# Mutating a minibinder against Acb1

The target was Acb1 from Hyphomicrobiales, a protein that counters the bacterial antiphage defence CBASS. The binding site combined strands and loops with a helical stretch near the end of the chain.

Target sequence: MSFHGFYSRPLFVSRPLLDHDGLDAWVKANGFLEPLPARTFHVTVALSRIPIRQELPERDSNDLIVIAGQRRRVVCFGGVFALTFGCAALNRRHAEFRRVGASWDHPSYQPHISFAIDDGRDLSSLTPYRGRLHFGPESYKEPFADNVSLATQRKFMYK

Starting binder, 65 residues in three helices: MSEEEKDELIVFDLIARAVRREARRNGRNSRDEILEIIERYLSNIYGDSFSYLFLRLFAELLLSR

Predicted starting complex, target first:
């Protein structure tokens, strides 16, 4: 729909990690000092800072299973620790958004789950979490359109 | 308070601490510098799902404290 594409907004597409307790237990067992809440764990599929002027792919309502595996790494992206993993389905889906005009801030796409704030620890001796990753359906959101909760506004925006 | 609101508060508290730590370490004290750091953490944790008005007010708060 060309009119729909004319009004397209910047877009954030993600999948929540539904079986987050496994990764959370690994995070705690390894002593990360500033863990993110486990319910916030997710994988980013696409994040476009520019309007997408073509018809968007239909939202994927299916779960996505990433089997247990050994080819994972723990890395630091911009001050946030993340678990990287391979997933051909995510690579193909990300490319689908790129083909319809989504921007991407980085040279390449690497599926990952942010799990903690960088506390300065050395990552070189860690054994990455190897468990199954069960992601839920895609969530589409417009960046910059959401407001924080009233509780957060009271704490951080007003006195 | 819902569990989602509790999680959001925790994340923003973590971000506030991380932003202040990085700003202090690097000598970055201007509003634009603080906003850039905030946007990077939010992008890496949530994506850019929050309004620019909120991001600017959060930066002002961090500069004032």
């Amino acid at each position: 729909m060309s009119f729909h594409g004319f009004y397209s907004r910047p877009l954030f597409v993600s999948r929540p990690l539904l079986d987050h307790d496994g990764l959370d237990a690994w995070v705690k067992a390894n002593g990360f000092l500033e863990p993110l809440p486990a319910r916030t764990f997710h994988v980013t599929v696409a994040l476009s800072r520019i309007p997408i002027r073509q018809e968007l792919p239909e939202r994927d309502s299916n779960d996505l299973i990433v089997i247990a595996g050994q080819r994972r790494r723990v890395v630091c992206f911009g001050g946030v620790f993340a678990l990287t993993f391979g997933c051909a389905a995510l690579n193909r889906r990300h490319a689908e958004f790129r083909r319809v005009g989504a921007s991407w801030d980085h040279p390449s796409y690497q599926p990952h789950i942010s799990f903690a704030i960088d506390d300065g620890r050395d990552l070189s001796s860690l054994t990455p979490y190897r468990g199954r990753l069960h992601f839920g359906p895609e969530s589409y959101k417009e960046p910059f359109a959401d407001n924080v909760s009233l509780a957060t506004q009271r704490k951080f925006m007003y006195k | 308070m819902s569990e989602e609101e509790k999680d959001e508060l925790i994340v923003f508290d973590l971000i506030a601490r991380a932003v202040r730590r990085e700003a202090r370490r690097n000598g970055r004290n201007s509003r634009d510098e603080i906003l850039e750091i905030i946007e990077r953490y939010l992008s890496n944790i949530y994506g850019d799902s929050f309004s620019y008005l909120f991001l600017r007010l959060f930066a002002e708060l961090l500069l004032s404290r």

Every structure and change in binding described here was computed, and none was measured. Each design was made from the baseline, the best design so far, and its mutations were kept only where stated. Mutated positions belong to the binder, and the residues they contact belong to the target.

## L9I, I10V and F12Y

In helix 1, L9 lay against A151, T152 and K155, I10 against P37, and F12 against V148, T152 and F156. With L9I, I10V and F12Y, predicted affinity was about the same. I9 lost K155 and Y12 lost V148, but these conservative replacements apparently preserved enough packing.

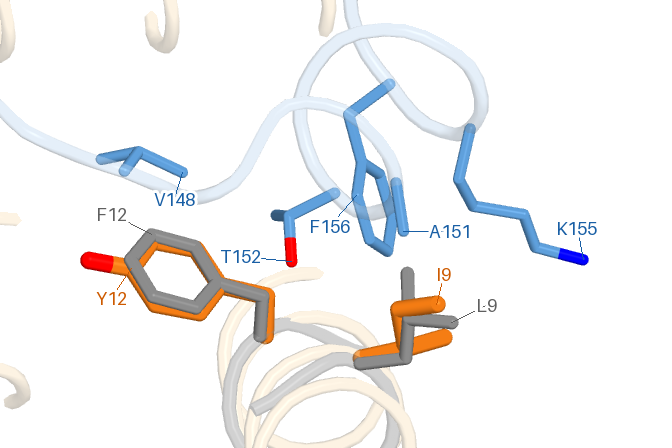
L9I and F12Y with target V148, A151, T152, K155 and F156, showing old side chains in gray, new ones in orange and target residues in blue. Only one of the repeated predictions is pictured each time, with dashes for its possible hydrogen bonds; the text follows the consensus of the predictions, so the two can differ.

## E3W, D7V and Y52I

E3W and D7V removed acids that formed salt bridges with R39, while Y52I replaced a ring grazing F144. The modelled interaction got weaker. W3 and V7 still touched R39, and I52 had no stable partner. Leaving the arginine without any acidic partner probably cost more than packing could repay.

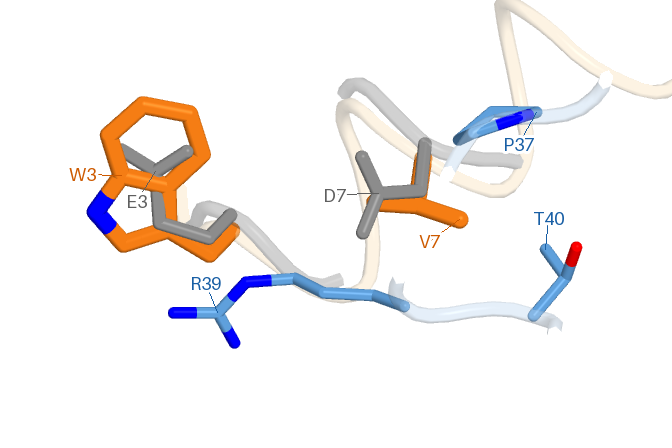
D7V and E3W with target P37, R39 and T40.

## E3K, R40H and Y52L

E3K reversed a charge paired with R39, R40H changed a hydrogen-bond donor to the G78 backbone, and Y52L altered a marginal contact with F144. Predicted affinity fell. H40 kept the hydrogen bond and L52 made no lasting contact. K3 put a positive charge beside R39, making repulsion a plausible cause.

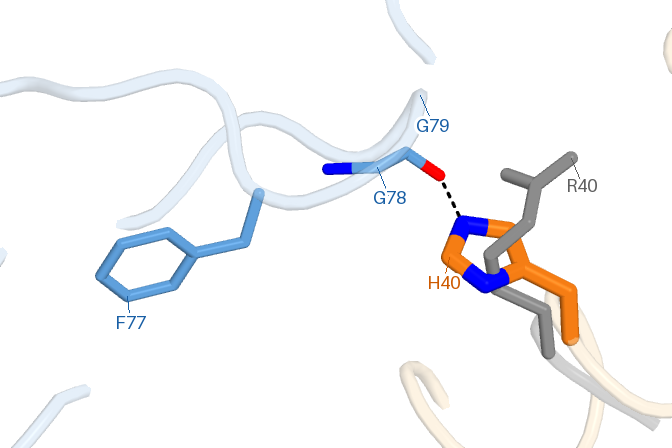
R40H with target F77, G78 and G79.

## F12L, I45P and F54Y

This design changed a hydrophobic residue in each helix: F12 met V148, T152 and F156, I45 met L36 and V80, and F54 met V148 and M157. The modelled interface deteriorated sharply. The binder adopted a different pose, with L12 disengaged and Y54 bonding to the G78 backbone. Proline lacks a backbone amide hydrogen and may have distorted helix 2, though its effect was not isolated.

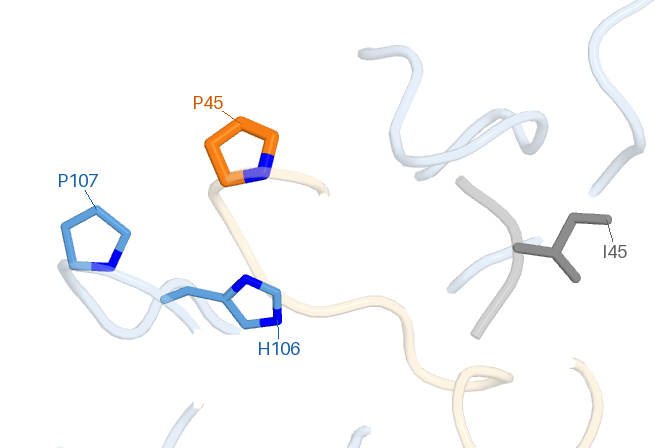
I45P with target H106 and P107, the old binder superimposed on the new pose.

## R17L, L57F and F58D

Before these mutations, R17 paired with E34, L57 rested on M157, and F58 on F156. The design was predicted to bind far more weakly. The pose shifted, the salt bridge disappeared and F57 found no steady partner. D58 remained against F156, probably a poor setting for a carboxylate, which prefers water or polar partners.

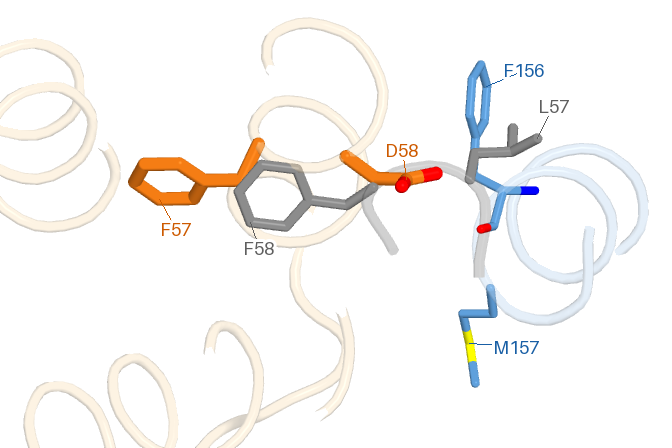
F58D and L57F with target F156 and M157.

## E5S, I45Q and F54L

E5S changed a contact with S149, I45Q one with L36 and V80, and F54L one with V148 and M157. Predicted affinity fell steeply. In a shifted pose, S5 disengaged, Q45 hydrogen-bonded to T40, and L54 only brushed M157. Lost hydrophobic packing is a likely explanation.

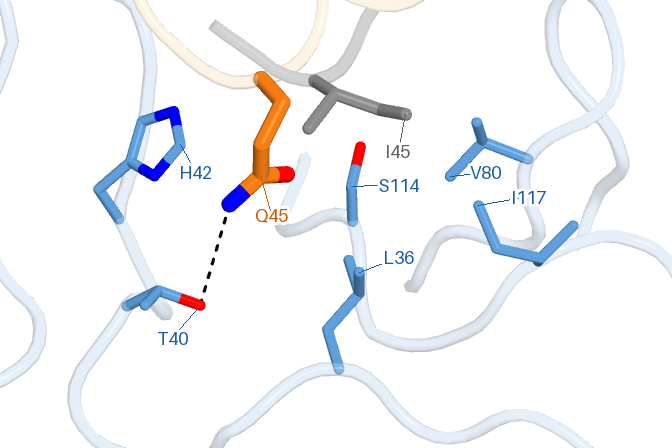
I45Q with target L36, T40, H42, V80, S114 and I117.

## E5D, N44A and F50L

E5 touched S149, and the loop residue F50 touched V148. N44 sat against V80, bonding to the F77 backbone and, through its own backbone, to S114. With E5D, N44A and F50L, the modelled interface improved, and this design became the baseline.

A44 gave up the F77 bond but kept V80 and S114, D5 only grazed S149, and L50 met M157. Binder F12 also reached M157. Smaller side chains may have let the surfaces settle together, but no single mutation can take the credit.

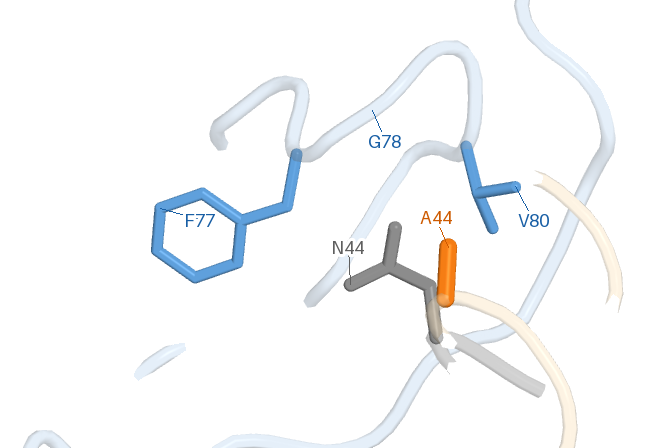
N44A with target F77, G78 and V80.

## E3R, E8D and L61E

E3 paired with R39, and L61 lay against F156 and K159. E8 touched V148 and hydrogen-bonded to S149 and T152. After E3R, E8D and L61E, the modelled interaction got much weaker. D8, a methylene shorter, lost those hydrogen bonds, R3 faced the like charge of R39, and E61 scarcely reached F156. Each could have contributed.

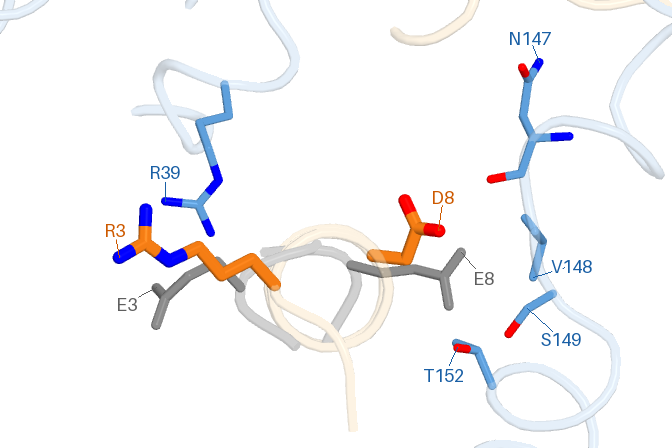
E8D and E3R with target R39, V148, S149 and T152.

## A18N, R40Y and L57W

Larger side chains replaced A18, which grazed I117, R40, which bonded to the G78 backbone, and L57, which touched M157. Predicted affinity fell greatly. The binder could not be placed reliably, so its contacts offer no explanation.

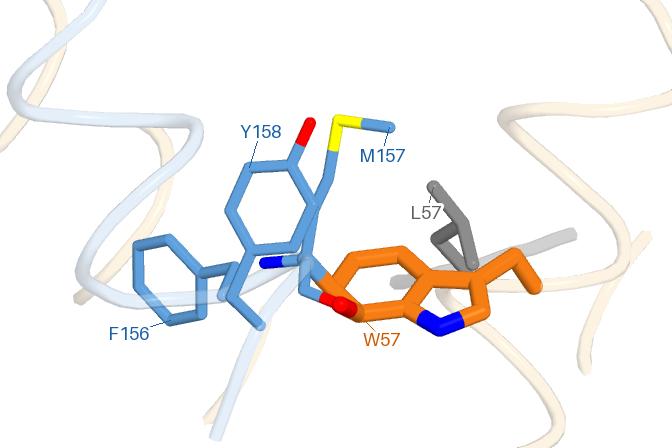
L57W with target F156, M157 and Y158.

## E3N, D48Y and L53S

In the baseline, E3 paired with R39 and L53 had no regular partner. D48 paired with K141, touched P143 and bonded to the F144 backbone. The design carrying E3N, D48Y and L53S was predicted to bind more tightly and became the baseline.

Y48 lay against target F12 and P143, N3 still touched R39, and S53 brushed D146. Aromatic packing may have outweighed the lost salt bridges, especially as binder D7 still paired with R39.

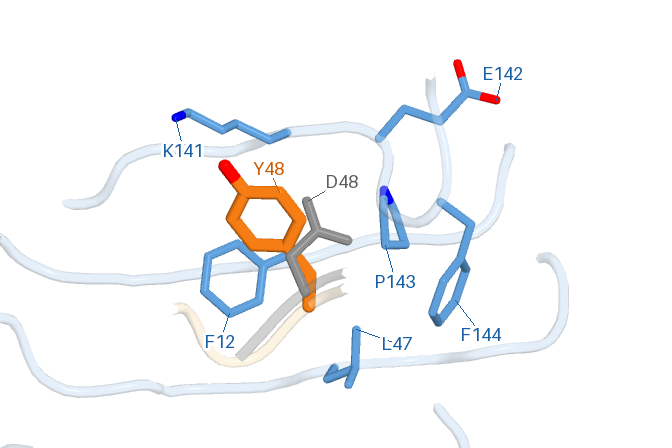
D48Y with target F12, K141, P143 and F144.

## Y41F, L50E and F58M

Y41 had covered G79, V80 and I117, while L50 met V148 and F58 met F156. These mutations made the modelled interaction far weaker. F41 kept its partners, but the pose shifted, E50 moved to target F12 and K141, and M58 lost steady contact. This suggests the damage came mainly from positions 50 and 58.

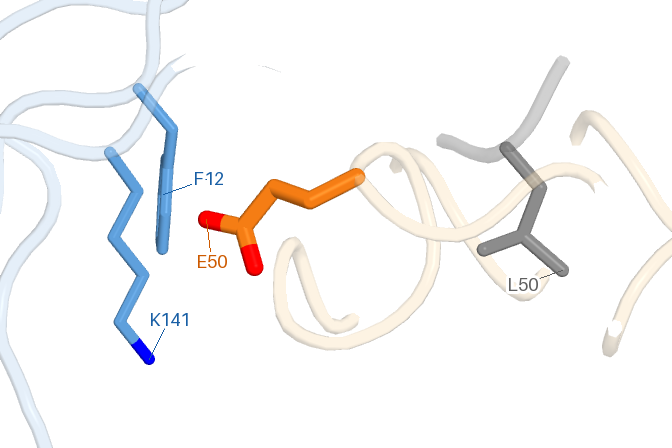
L50E with target F12 and K141, the old binder superimposed on the new pose.

## Y48R, L50G and L57V

Y48R replaced the ring against target F12 and P143, L50G removed the side chain against V148, and L57V shortened the one against M157. The modelled interface deteriorated severely. V57 retained M157, but R48 made only glancing contacts and G50 none that lasted. The loop probably suffered from lost packing and glycine's flexibility.

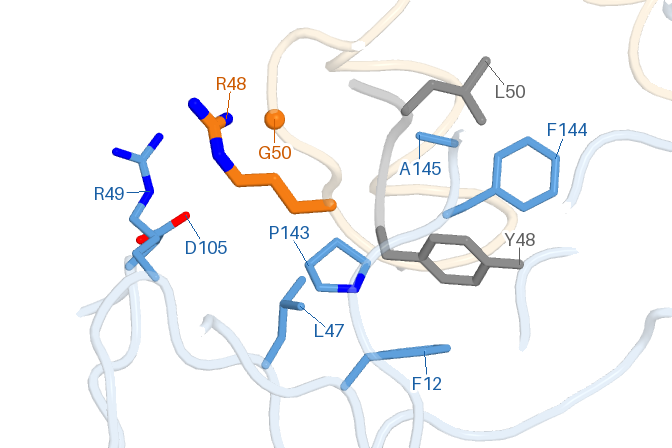
Y48R and L50G with target F12, L47, P143 and F144.

## L9I, I45A and L61K

L9 contacted A151, T152 and K155, I45 contacted L36, V80 and I117, and L61 contacted F156. Mutating them left predicted affinity essentially unchanged. I9 kept only A151 and A45 only L36, while K61 stayed against F156 and bonded to the Y158 backbone. That bond may have offset the lost packing, or position 45 may simply tolerate a small nonpolar residue.

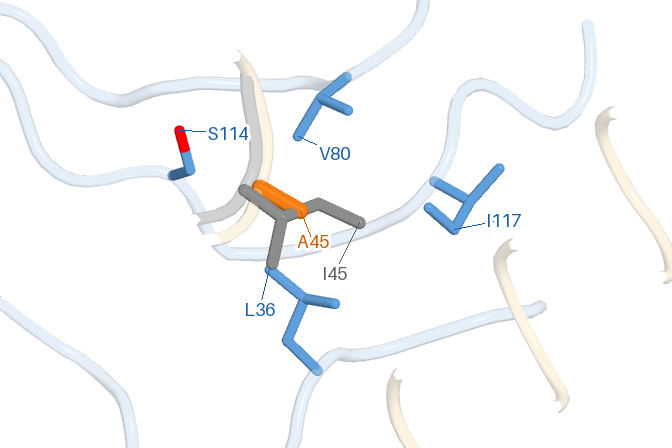
I45A with target L36, V80, S114 and I117.

## M1L, D7V and Y48E

M1 skimmed A151, D7 touched P37 and paired with R39, and Y48 rested on target F12 and P143. With M1L, D7V and Y48E, predicted affinity fell sharply. L1 remained marginal, V7 lost the salt bridge, and E48 paired with K141 but left P143. The new ion pair apparently could not make up for these losses and the looser packing of binder E8.

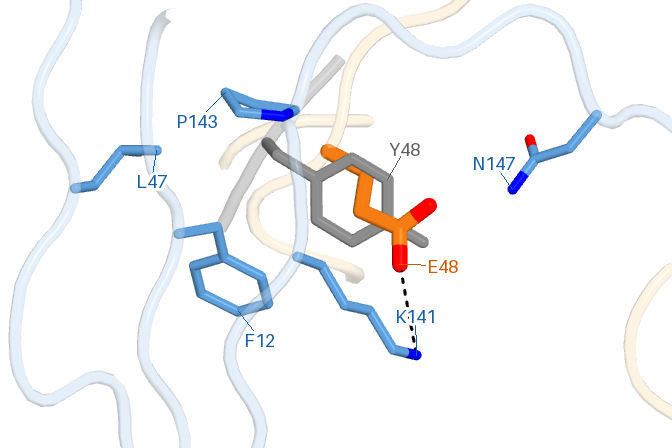
Y48E with target F12, K141 and P143.

## A16Q, L50Q and F54L

A16 lightly touched F156, L50 met V148, and F54 spanned D146, V148, Q153 and M157. The mutated binder was predicted to bind more weakly. Q16 gained firmer contact with F156, but L54 lost D146 and Q50 left V148. Binder S49 also lost its backbone bond to F144, suggesting a less securely seated loop.

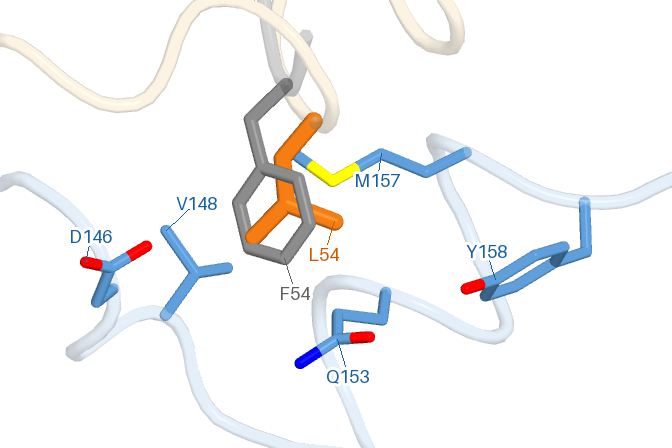
F54L with target D146, V148, Q153 and M157.

## L14M, I45S and R65E

L14 lay against E34 and L36, I45 against L36, V80 and I117, and R65 had no stable partner. Under these mutations the modelled interaction got much weaker. M14 added I117, E65 stayed free, and S45 kept only L36. Backbone bonds from binder Y46 and S49 also vanished. Since alanine was tolerated at position 45, serine's polarity or weaker helix preference seems a likelier cause than its size.

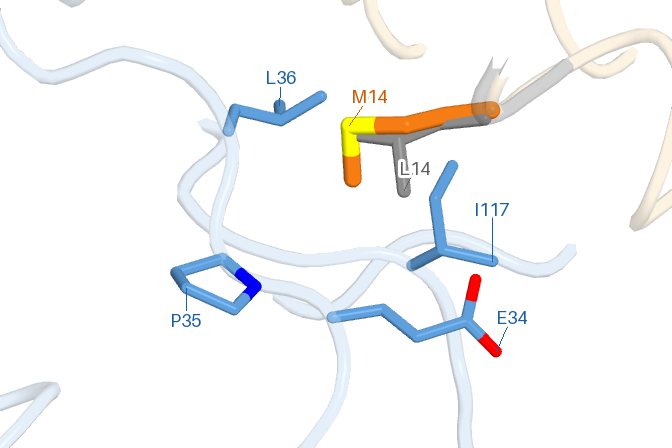
L14M with target E34, P35, L36 and I117.

## N3E, R17H and A18F

N3 touched R39, R17 paired with E34, and A18 grazed I117. N3E, R17H and A18F brought a large fall in predicted affinity. E3 did not regain its salt bridge, H17 disengaged, and F18 lay against E34 and I117. Binder R21 also lost its salt bridge to E34, so the bulky ring may have disturbed the charge pairing there.

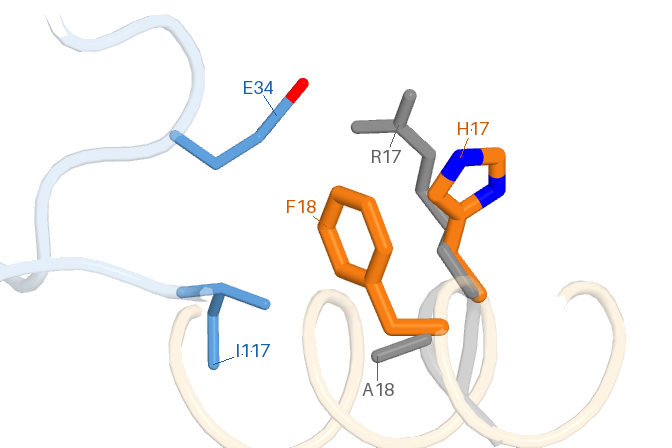
A18F and R17H with target E34 and I117.

## The final design and the target's preferences

The best design combined E5D, N44A and F50L with E3N, D48Y and L53S. It was predicted to bind far more tightly than the start, with a confidently modelled interface.

Final sequence: MSNEDKDELIVFDLIARAVRREARRNGRNSRDEILEIIERYLSAIYGYSLSYSFLRLFAELLLSR

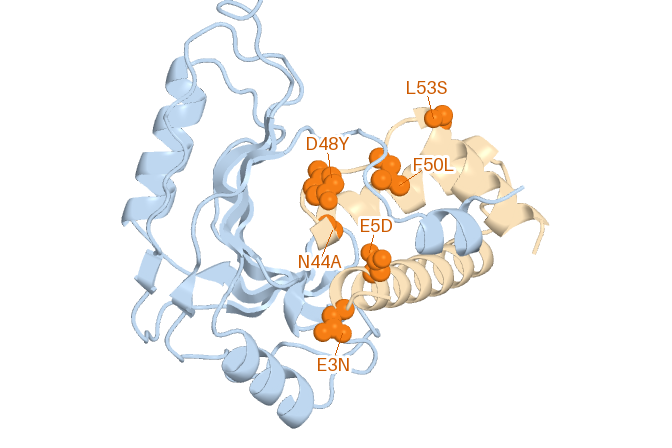
The final complex, with the target pale blue, the binder pale orange and side chains that differ from the start as orange spheres.

Because mutations came in groups, preferences at single positions remain inferences. In helix 1, the predictions favor an acid at position 7 for target R39, arginines at 17 and 21 for target E34, and glutamate's reach at 8 for target S149 and T152. They also favor a hydrophobic face, made of binder F12, F54, L57 and F58, over target V148, F156 and M157.

In helix 2, the preferred models had an aromatic residue at 41, alanine at 44 and a nonpolar residue at 45, around target L36, V80 and I117. In the following loop, they had tyrosine at 48 against target F12 and P143, leucine at 50 against target V148, and backbone bonds to target F144.

The predictions argue against positive charge at binder position 3, proline or polar residues at 45, a charged replacement for Y48, glycine or polar residues at 50, and acids facing target F156.